Designing a minibinder for a Xanthomonas XVIPCD protein

The target is an X-Tfes XVIPCD domain-containing protein from Xanthomonas.

Target sequence: MPPRQGAVSPLQDPLHRQAEDAVRRLEQGLGRDYDANSARLAASSAHLAKEHGLSRIDHVVLSEKTKSVQQGENVFVIEGALSDPAHKMAHMKTNDAIAQPVEQSLAQLQALGETQRQQQSQQQEQQEQQREQSITPQHRMV

Starting binder sequence: SAAFNRLLTRLYSLQPLVLRRTGDPRVVERKLLRLRRAARRFVREEAGTSEAADMAQKLEDVEEAIRLFRAQQ

Co-folded model of the target and the binder:
Amino acid sequence: MPPRQGAVSPLQDPLHRQAEDAVRRLEQGLGRDYDANSARLAASSAHLAKEHGLSRIDHVVLSEKTKSVQQGENVFVIEGALSDPAHKMAHMKTNDAIAQPVEQSLAQLQALGETQRQQQSQQQEQQEQQREQSITPQHRMV
Amino acid sequence: SAAFNRLLTRLYSLQPLVLRRTGDPRVVERKLLRLRRAARRFVREEAGTSEAADMAQKLEDVEEAIRLFRAQQ
């Protein structure tokens, strides 16, 4: 059994799986079922996280009412502990997150991941070429 | 705008720490005071825009977070 698939079909982005898990916990804490809006929120959160440079999603939470913010008006997507003032966060309007179809958010997530992989591969090739051009024994010909 | 979104992110990260009394107090206070300064500057420099009006309301939340934080110390 191969350890991973090649380019035959896309695998689920880890951010999407993590967003699904975090949104399920959010819904459970609110006493709500995971429904179509939950799925839209998870996909939007994954795209938002990747867009803002998060490498993982630890929490998805809703805003609490303040003088300037209505209860649940914003969704917060968080990498790190809620209590850590240095955690990474992205946010969007909850209504925007649930208005976009899952398929559109996943397409955006996939496109962003492709771009980042291409940039990372080019950087790794440049670093590998620089290392190989230093005084490193030749490994193999032919 | 990017500047407006960065200020919102800073507020949304800090405000819950004050309400729940968590996080390193020295770090939280420093970040709150710097946020207030940056928010005041944004409101002044972007006066007349809808984002400046919105940030002026958010600035009330920043001021309250500072008051609550200091009352907890």
């Amino acid at each position: 059994m191969p350890p991973r698939q090649g380019a035959v079909s896309p695998l689920q982005d880890p951010l999407h799986r993590q967003a699904e898990d975090a949104v399920r916990r959010l819904e459970q804490g609110l006493g709500r079922d995971y429904d179509a809006n939950s799925a839209r929120l998870a996909a939007s959160s994954a795209h938002l996280a990747k867009e803002h440079g998060l490498s993982r999603i630890d929490h998805v939470v809703l805003s609490e009412k303040t003088k300037s913010v209505q209860q649940g008006e914003n969704v917060f997507v968080i990498e790190g502990a809620l209590s850590d003032p240095a955690h990474k966060m992205a946010h969007m309007k909850t209504n925007d997150a649930i208005a976009q179809p899952v398929e559109q958010s996943l397409a955006q997530l996939q496109a962003l991941g492709e771009t980042q992989r291409q940039q990372q591969s080019q950087q790794q090739e440049q670093q590998e070429q620089q290392r190989e051009q230093s005084i490193t024994p030749q490994h193999r010909m032919v | 705008s990017a500047a407006f979104n960065r200020l919102l992110t800073r507020l949304y990260s800090l405000q819950p720490l004050v309400l729940r009394r968590t996080g390193d107090p020295r770090v939280v206070e420093r970040k709150l005071l710097r946020l207030r300064r940056a928010a005041r500057r944004f409101v002044r420099e972007e006066a007349g825009t809808s984002e400046a009006a919105d940030m002026a309301q958010k600035l009330e939340d920043v001021e309250e977070a500072i008051r609550l934080f200091r009352a907890q110390q």

All structures and binding effects described here are computed predictions, not measurements.

What does p.Ala39Val, in the binder's second helix, do to the starting design? The swap is predicted to be neutral. Neither alanine nor the larger valine keeps a steady contact with the target, which probably explains the indifference. The starting design remains the incumbent, the best design so far, on which each variant is built and against which it is judged.

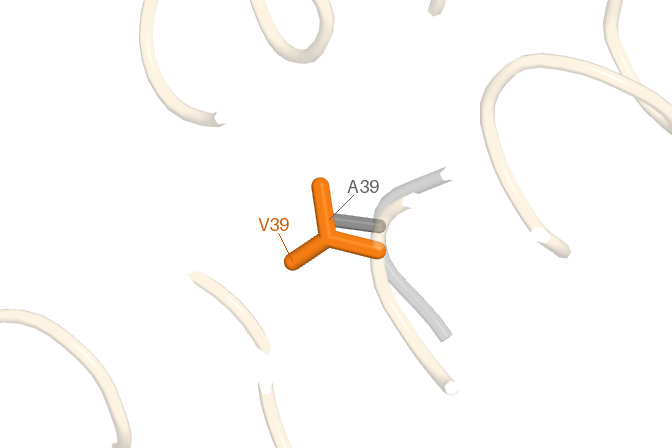
The p.Ala39Val site, with the old side chain gray and the new one orange; target residues, blue in close-ups, are too distant to appear. Dashes in these pictures mark polar contacts in a single prediction; some don't hold up in repeat predictions, and the text doesn't count them.

Can serines serve in the first and third helices, as in p.Asn5Ser+p.Lys58Ser+p.Asp61Ser? Predicted affinity decreases sharply. In the incumbent, Asn5 grazes target His91, Lys58 rests against target Ser68, and Asp61 hydrogen-bonds to target Thr66 and Ser68. Serines may be too short to keep these contacts, but the variant has no reliable placement in which to check.

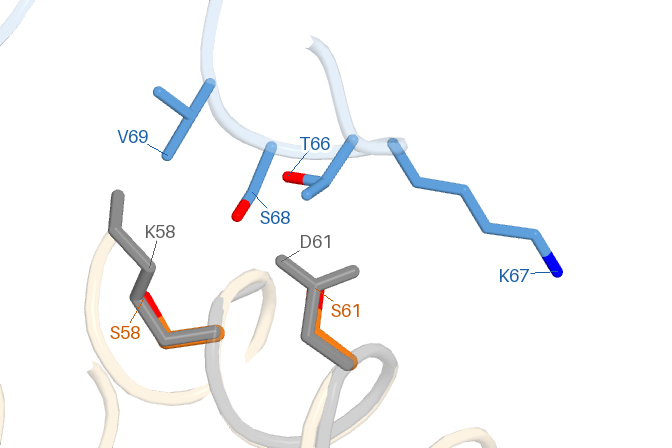
Swaps p.Lys58Ser+p.Asp61Ser, overlaid on the incumbent's pose, with target Thr66, Lys67, Ser68 and Val69.

What happens when p.Gln15Glu puts a negative charge on the first helix? It is predicted to be damaging. Gln15 only brushes target Thr66, whereas Glu15 lies against target Ser63 and Phe76 and hydrogen-bonds to the backbone of target Glu64. Binder Ser13, Leu19 and Arg20 also gain contacts, but Arg20 loses its salt bridge to target Glu64, and binder Lys58 leaves target Ser68. Those losses, or the cost of a carboxylate beside an aromatic ring and another acid, may outweigh the gains.

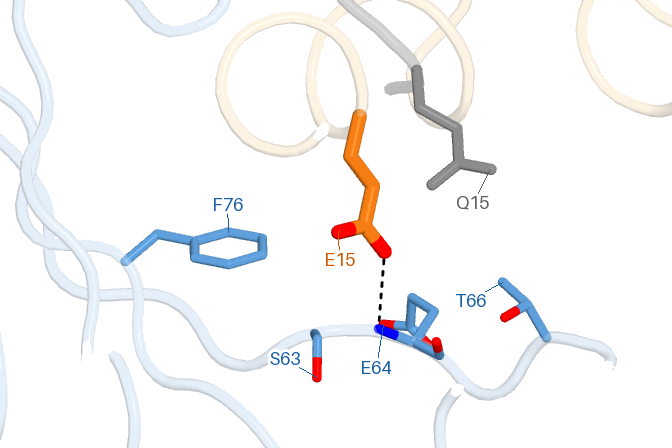
The p.Gln15Glu swap among target Ser63, Glu64, Thr66 and Phe76.

How does p.Ala39Val+p.Lys58Met+p.Glu60Ala, which removes two charges from the third helix, fare? The combination is predicted to be strongly deleterious, and its binding position is uncertain. Since p.Ala39Val alone changes little, suspicion falls on replacing Lys58, next to target Ser68, or Glu60, which lightly touches target Lys67.

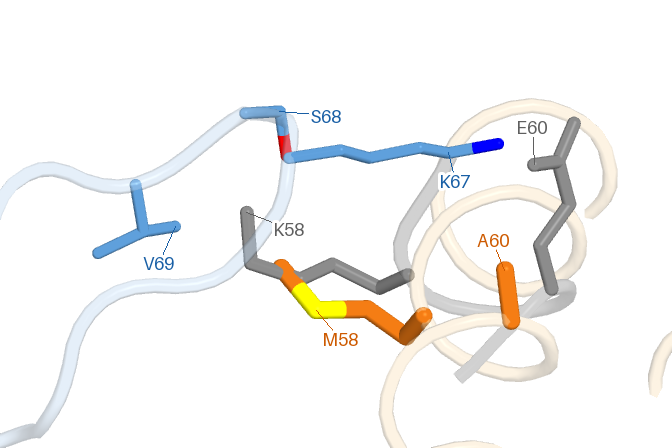
Swaps p.Lys58Met+p.Glu60Ala near target Lys67, Ser68 and Val69.

Does p.Thr9Ala, in the first helix, make a difference? It is predicted to be severely damaging. Thr9 sits against target Met89 and hydrogen-bonds to target His91. Alanine lacks both the hydroxyl and the branch methyl, and no convincing complex emerges, suggesting that threonine's mix of polar and nonpolar contact helps seat the helix.

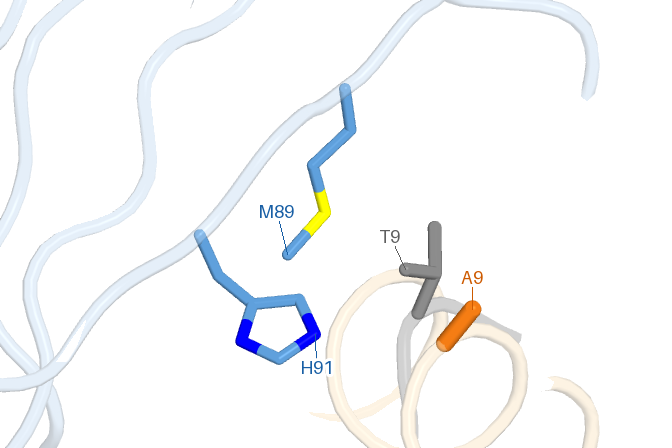
The p.Thr9Ala swap beside target Met89 and His91.

What comes of altering charges on the second and third helices with p.Lys31Tyr+p.Asp61Ser+p.Glu64Arg? Predicted affinity decreases greatly. The incumbent's Lys31 leans on target Pro85, its Asp61 bonds to target Thr66 and Ser68, and its Glu64 skims target Lys67. Arginine might repel that lysine while serine gives up the hydrogen bonds, though the new contacts cannot be established.

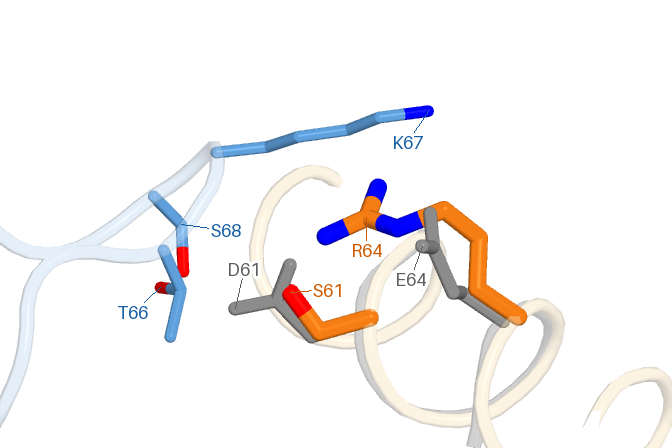
Swaps p.Asp61Ser+p.Glu64Arg, placed on the incumbent's pose, with target Thr66, Lys67 and Ser68.

And p.Ser13Glu+p.Gly23Ile+p.Asp24Asn, spanning the first helix and the following loop? This variant is predicted to be highly deleterious and finds no dependable binding mode. Binder Ser13 originally hydrogen-bonds to target His87, while Gly23 and Asp24 lie at the fringe of target Pro85. Glutamate may be too long for serine's role, or isoleucine may strain a loop shaped by glycine.

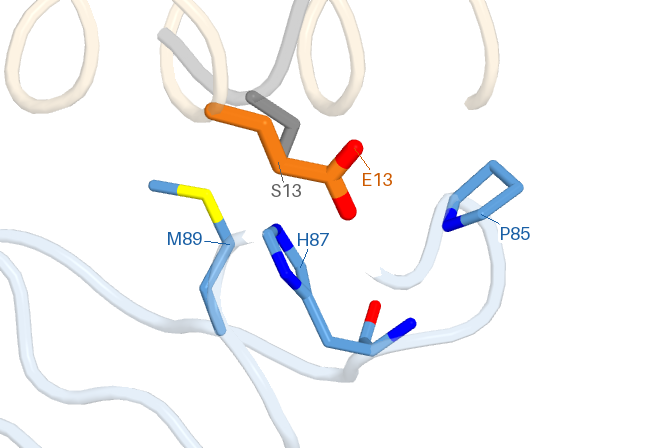
The p.Ser13Glu swap with target Pro85, His87 and Met89.

Do the more hydrophobic side chains of p.Thr22Ile+p.Val28Ile+p.Lys58Met suit the binder? Together they are predicted to be very damaging. Thr22 in the binder's loop meets target Ser83, Val28 in its second helix just reaches target Pro85, and Lys58 meets target Ser68. Nonpolar groups may be poor partners for those serines, but without a trustworthy complex no single swap can be blamed.

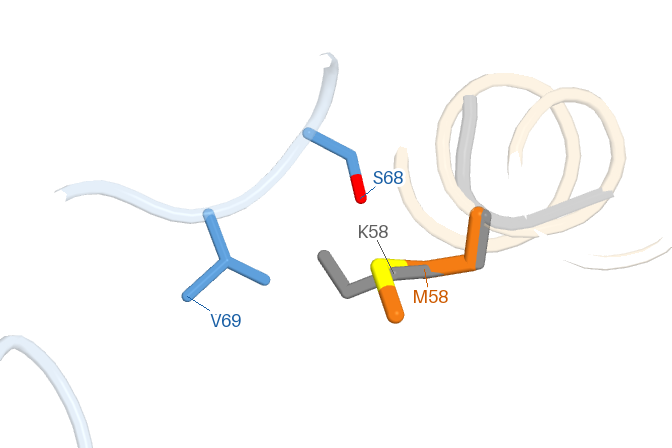
The p.Lys58Met swap, superimposed on the incumbent's pose, near target Ser68 and Val69.

What is the effect of p.Asp24Tyr+p.Val27Asn+p.Lys58Gln? Predicted affinity decreases steeply, leaving the binder's orientation unclear. Val27, in the second helix, makes a nonpolar contact with target Pro85 that asparagine would probably reproduce poorly. The bulky loop tyrosine near that proline and the glutamine facing target Ser68 could also contribute.

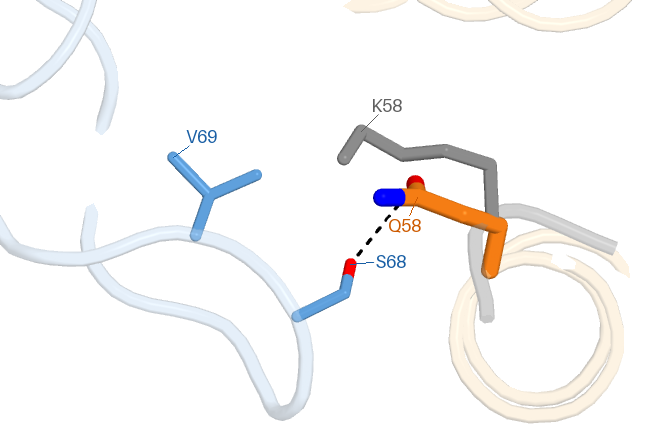
The p.Lys58Gln swap next to target Ser68 and Val69.

Is there room for the larger residues of p.Leu8Phe+p.Tyr12Trp+p.Asp61Glu? They are predicted to be strongly deleterious. On the incumbent's first helix, Leu8 contacts target His91, and Tyr12 nestles among target Asn74, Phe76, Met89 and His91, hydrogen-bonding to Asn74. Bigger rings may crowd this strand surface, and Glu61 may overshoot target Thr66 and Ser68, although the variant's geometry is unresolved.

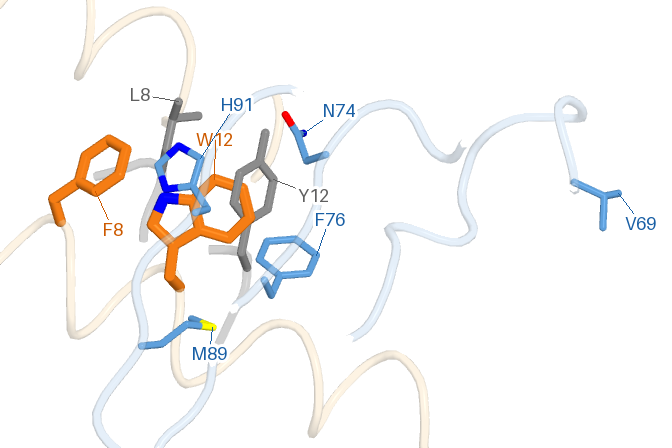
Swaps p.Leu8Phe+p.Tyr12Trp with target Val69, Asn74, Phe76, Met89 and His91.

How does the third helix respond to an aromatic ring, introduced by p.Lys58Phe? The swap is predicted to be severely damaging, with no credible docking. Lysine offers target Ser68 a flexible chain with a polar tip, and a wholly nonpolar ring may match that loop poorly.

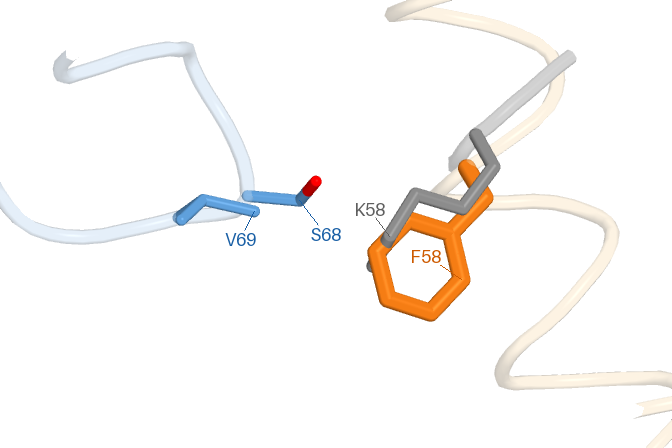
The p.Lys58Phe swap facing target Ser68 and Val69.

Where does p.Leu8Ser+p.Ser13Thr+p.Val28Leu lead? Predicted affinity decreases substantially. Serine removes most of the side chain that covers target His91, threonine adds a branch at the hydrogen bond to target His87, and leucine adds bulk near target Pro85. Any of these might matter, and the modelled complex is too uncertain to distinguish them.

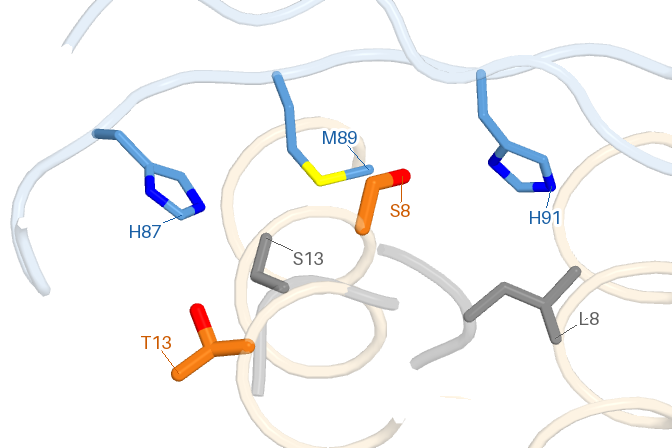
Swaps p.Leu8Ser+p.Ser13Thr alongside target His87, Met89 and His91.

What if p.Thr9Arg+p.Tyr12Glu+p.Asp61Asn adds charges to the first helix and takes one from the third? The set is predicted to be highly damaging, and no clear interface forms. Thr9 and Tyr12 both lie on target Met89, with Tyr12 also on target Phe76, so charged replacements probably clash with this nonpolar patch. Asn61 could also alter the bonds to target Thr66 and Ser68.

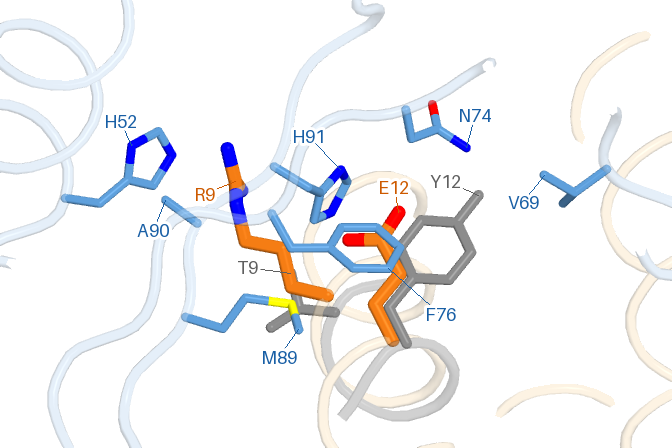
Swaps p.Thr9Arg+p.Tyr12Glu, mapped onto the incumbent's pose, with target residues including Asn74, Phe76, Met89 and His91.

How does p.Tyr12Asn+p.Thr49Ser+p.Leu59Glu compare with the incumbent? It is predicted to be very deleterious and cannot be placed with confidence. Binder Thr49, in a loop, and Leu59, in the third helix, have no persistent target contacts. Losing the tyrosine ring from target Phe76 and Met89 is thus a likely cause, though Glu59 might also disturb the binder's fold.

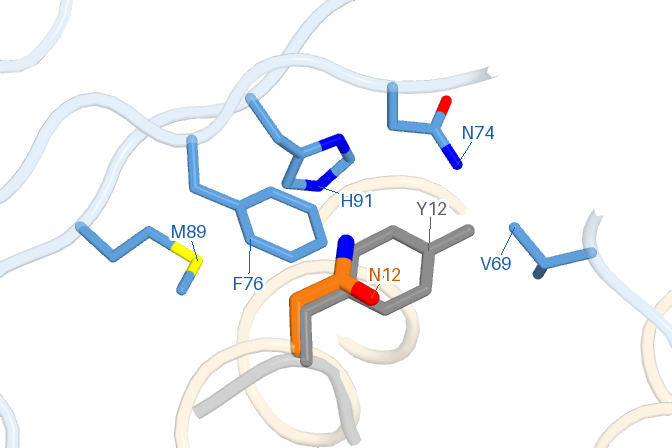
The p.Tyr12Asn swap, set on the incumbent's pose, with target Val69, Asn74, Phe76, Met89 and His91.

Can a ring take threonine's place through p.Thr9Phe? Predicted affinity decreases sharply, and the bound arrangement is in doubt. Phenylalanine often pairs well with methionine, such as target Met89, but its side chain cannot hydrogen-bond to target His91. Since small alanine fares similarly, the missing hydroxyl is a simpler explanation than size.

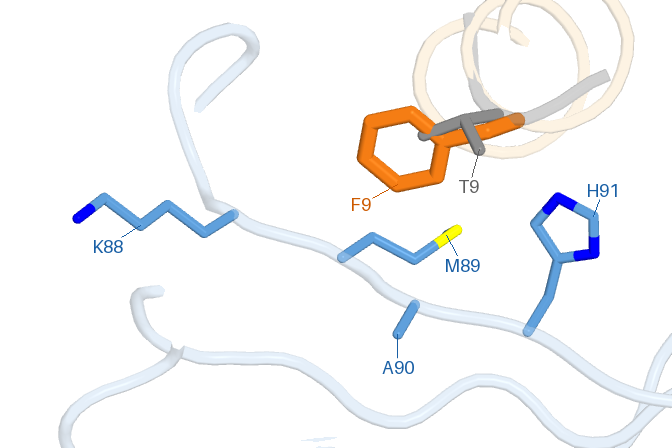
The p.Thr9Phe swap, overlaid on the incumbent's pose, with target Lys88, Met89, Ala90 and His91.

What about p.Thr9Leu+p.Tyr12His+p.Asp61His? These swaps are predicted to be strongly damaging, yielding no well-defined complex. Leucine has no hydroxyl for target His91, His12 may fall short of target Asn74, and His61 removes the carboxylate facing target Thr66 and Ser68. Their separate costs are unknown.

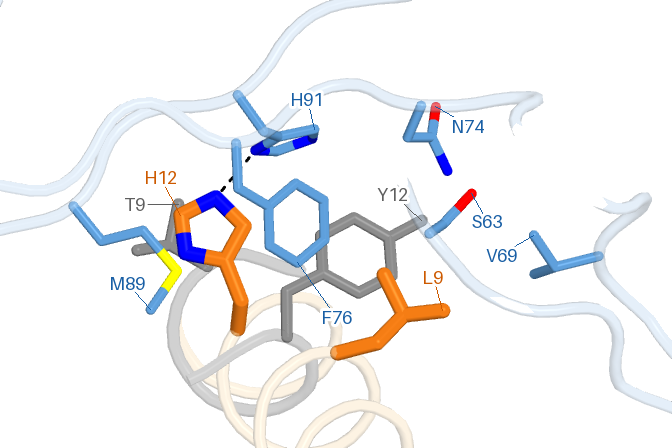
Swaps p.Thr9Leu+p.Tyr12His amid target residues including Asn74, Phe76, Met89 and His91.

Does p.Tyr12Ser, which keeps a hydroxyl on a smaller side chain, change much? It is predicted to be severely deleterious, with no settled position on the target. Serine probably cannot reach target Asn74 or cover Phe76, Met89 and His91 as tyrosine does. This lone swap shows that binder Tyr12 matters to the prediction in its own right.

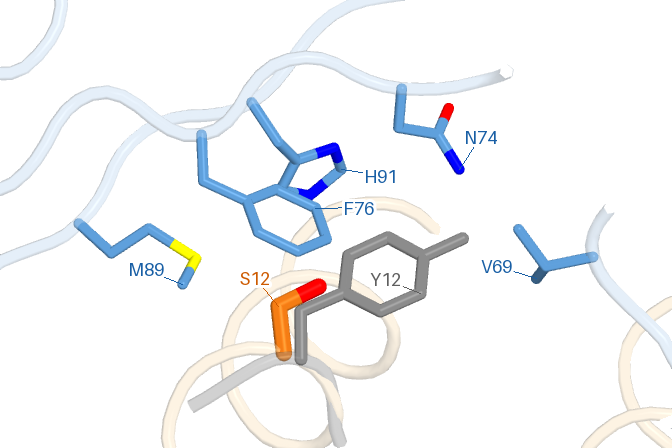
The p.Tyr12Ser swap, placed on the incumbent's pose, with target Val69, Asn74, Phe76, Met89 and His91.

What does p.Lys58Tyr do in the third helix? It is predicted to be beneficial, and this variant becomes the incumbent. Like lysine, tyrosine rests against target Ser68. Given the outcome with phenylalanine, its hydroxyl seems important, although no hydrogen bond from it is seen. Elsewhere, binder Arg67 no longer sits close to target Lys67, perhaps easing repulsion, while Thr22 loses contact with target Ser83 and Asp61 loses its bond to target Thr66. The contacts only partly explain the gain.

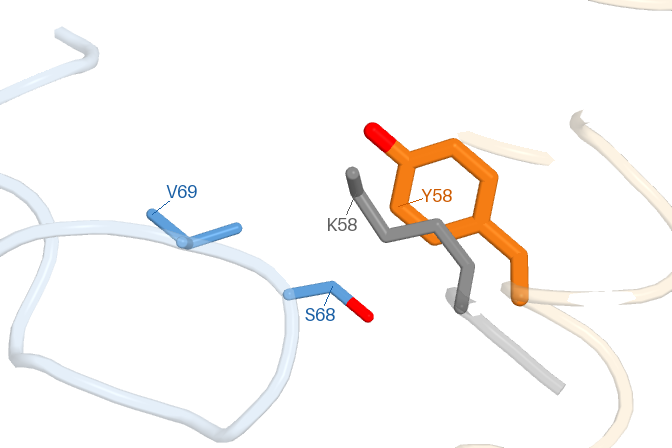
The p.Lys58Tyr swap beside target Ser68 and Val69.

With Tyr58 carried forward, how does p.Leu8Glu+p.Pro16Val+p.Phe42Met fare? It is predicted to be advantageous and takes over as the incumbent. Glu8 lies against target His91 as leucine did, and neither residue at position 42, in the second helix, steadily touches the target. Pro16 has no lasting contact, but Val16 reaches target Phe76, plausibly extending the nonpolar patch and letting the first helix form more regularly. Binder Leu19 now meets target Glu64 and Thr22 regains target Ser83, while Arg20 loses its salt bridge to target Glu64 and Val28 leaves target Pro85. No swap here is tested alone, so the credit belongs to the set.

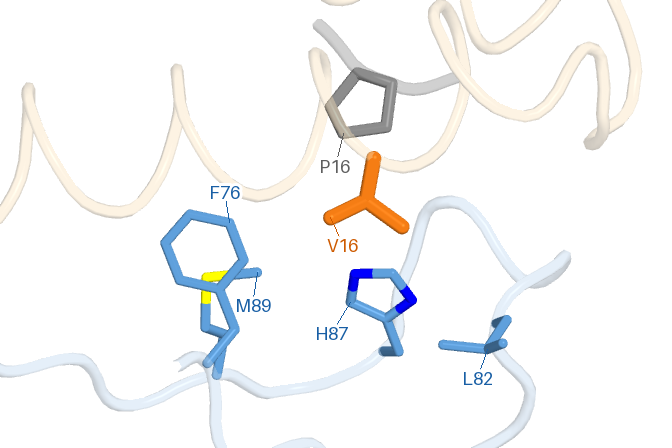
The p.Pro16Val swap with target Phe76, Leu82, His87 and Met89.

The best design overall carries p.Leu8Glu+p.Pro16Val+p.Phe42Met+p.Lys58Tyr. Its predicted affinity increases greatly over the start, and its interface is modelled with confidence.

Final binder sequence: SAAFNRLETRLYSLQVLVLRRTGDPRVVERKLLRLRRAARRMVREEAGTSEAADMAQYLEDVEEAIRLFRAQQ

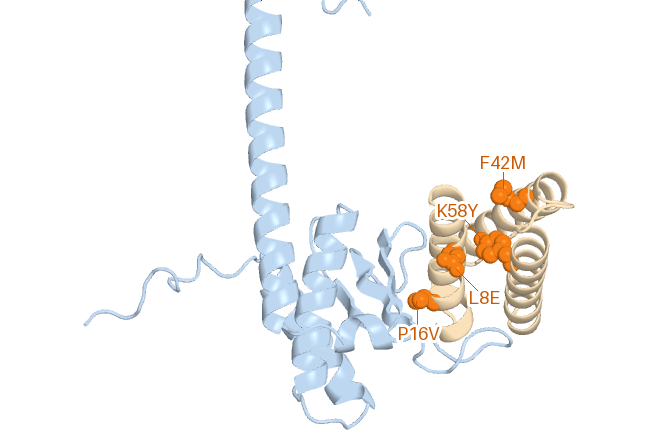
The whole final complex, with the target pale blue, the binder pale orange and side chains that differ from the start as orange spheres.

The predictions favor a binder whose first helix lies on the target's strands. The clearest preferences are Thr9, a small hydroxyl-bearing residue for target Met89 and His91, and Tyr12, whose ring covers target Phe76, Met89 and His91 while it hydrogen-bonds to Asn74. The favored design also has Glu8 on target His91, Ser13 bonded to target His87 and nonpolar Val16 on target Phe76, though these positions are tested only in combinations.

On one flank, binder Leu17, Thr22, Val27 and Lys31 supply packing surface for the target loop at Ser83 and Pro85. On the other, acids suit the polar loop, with binder Asp61 bonding to target Ser68 and binder Glu64 forming a salt bridge with target Lys67. At binder position 58, the predictions favor tyrosine and reject phenylalanine, even though Tyr58 is not among the final design's main contacts. They also argue against a nonpolar residue at 9, a small one at 12, glutamate at 15, and assuming that extra contacts make a better design.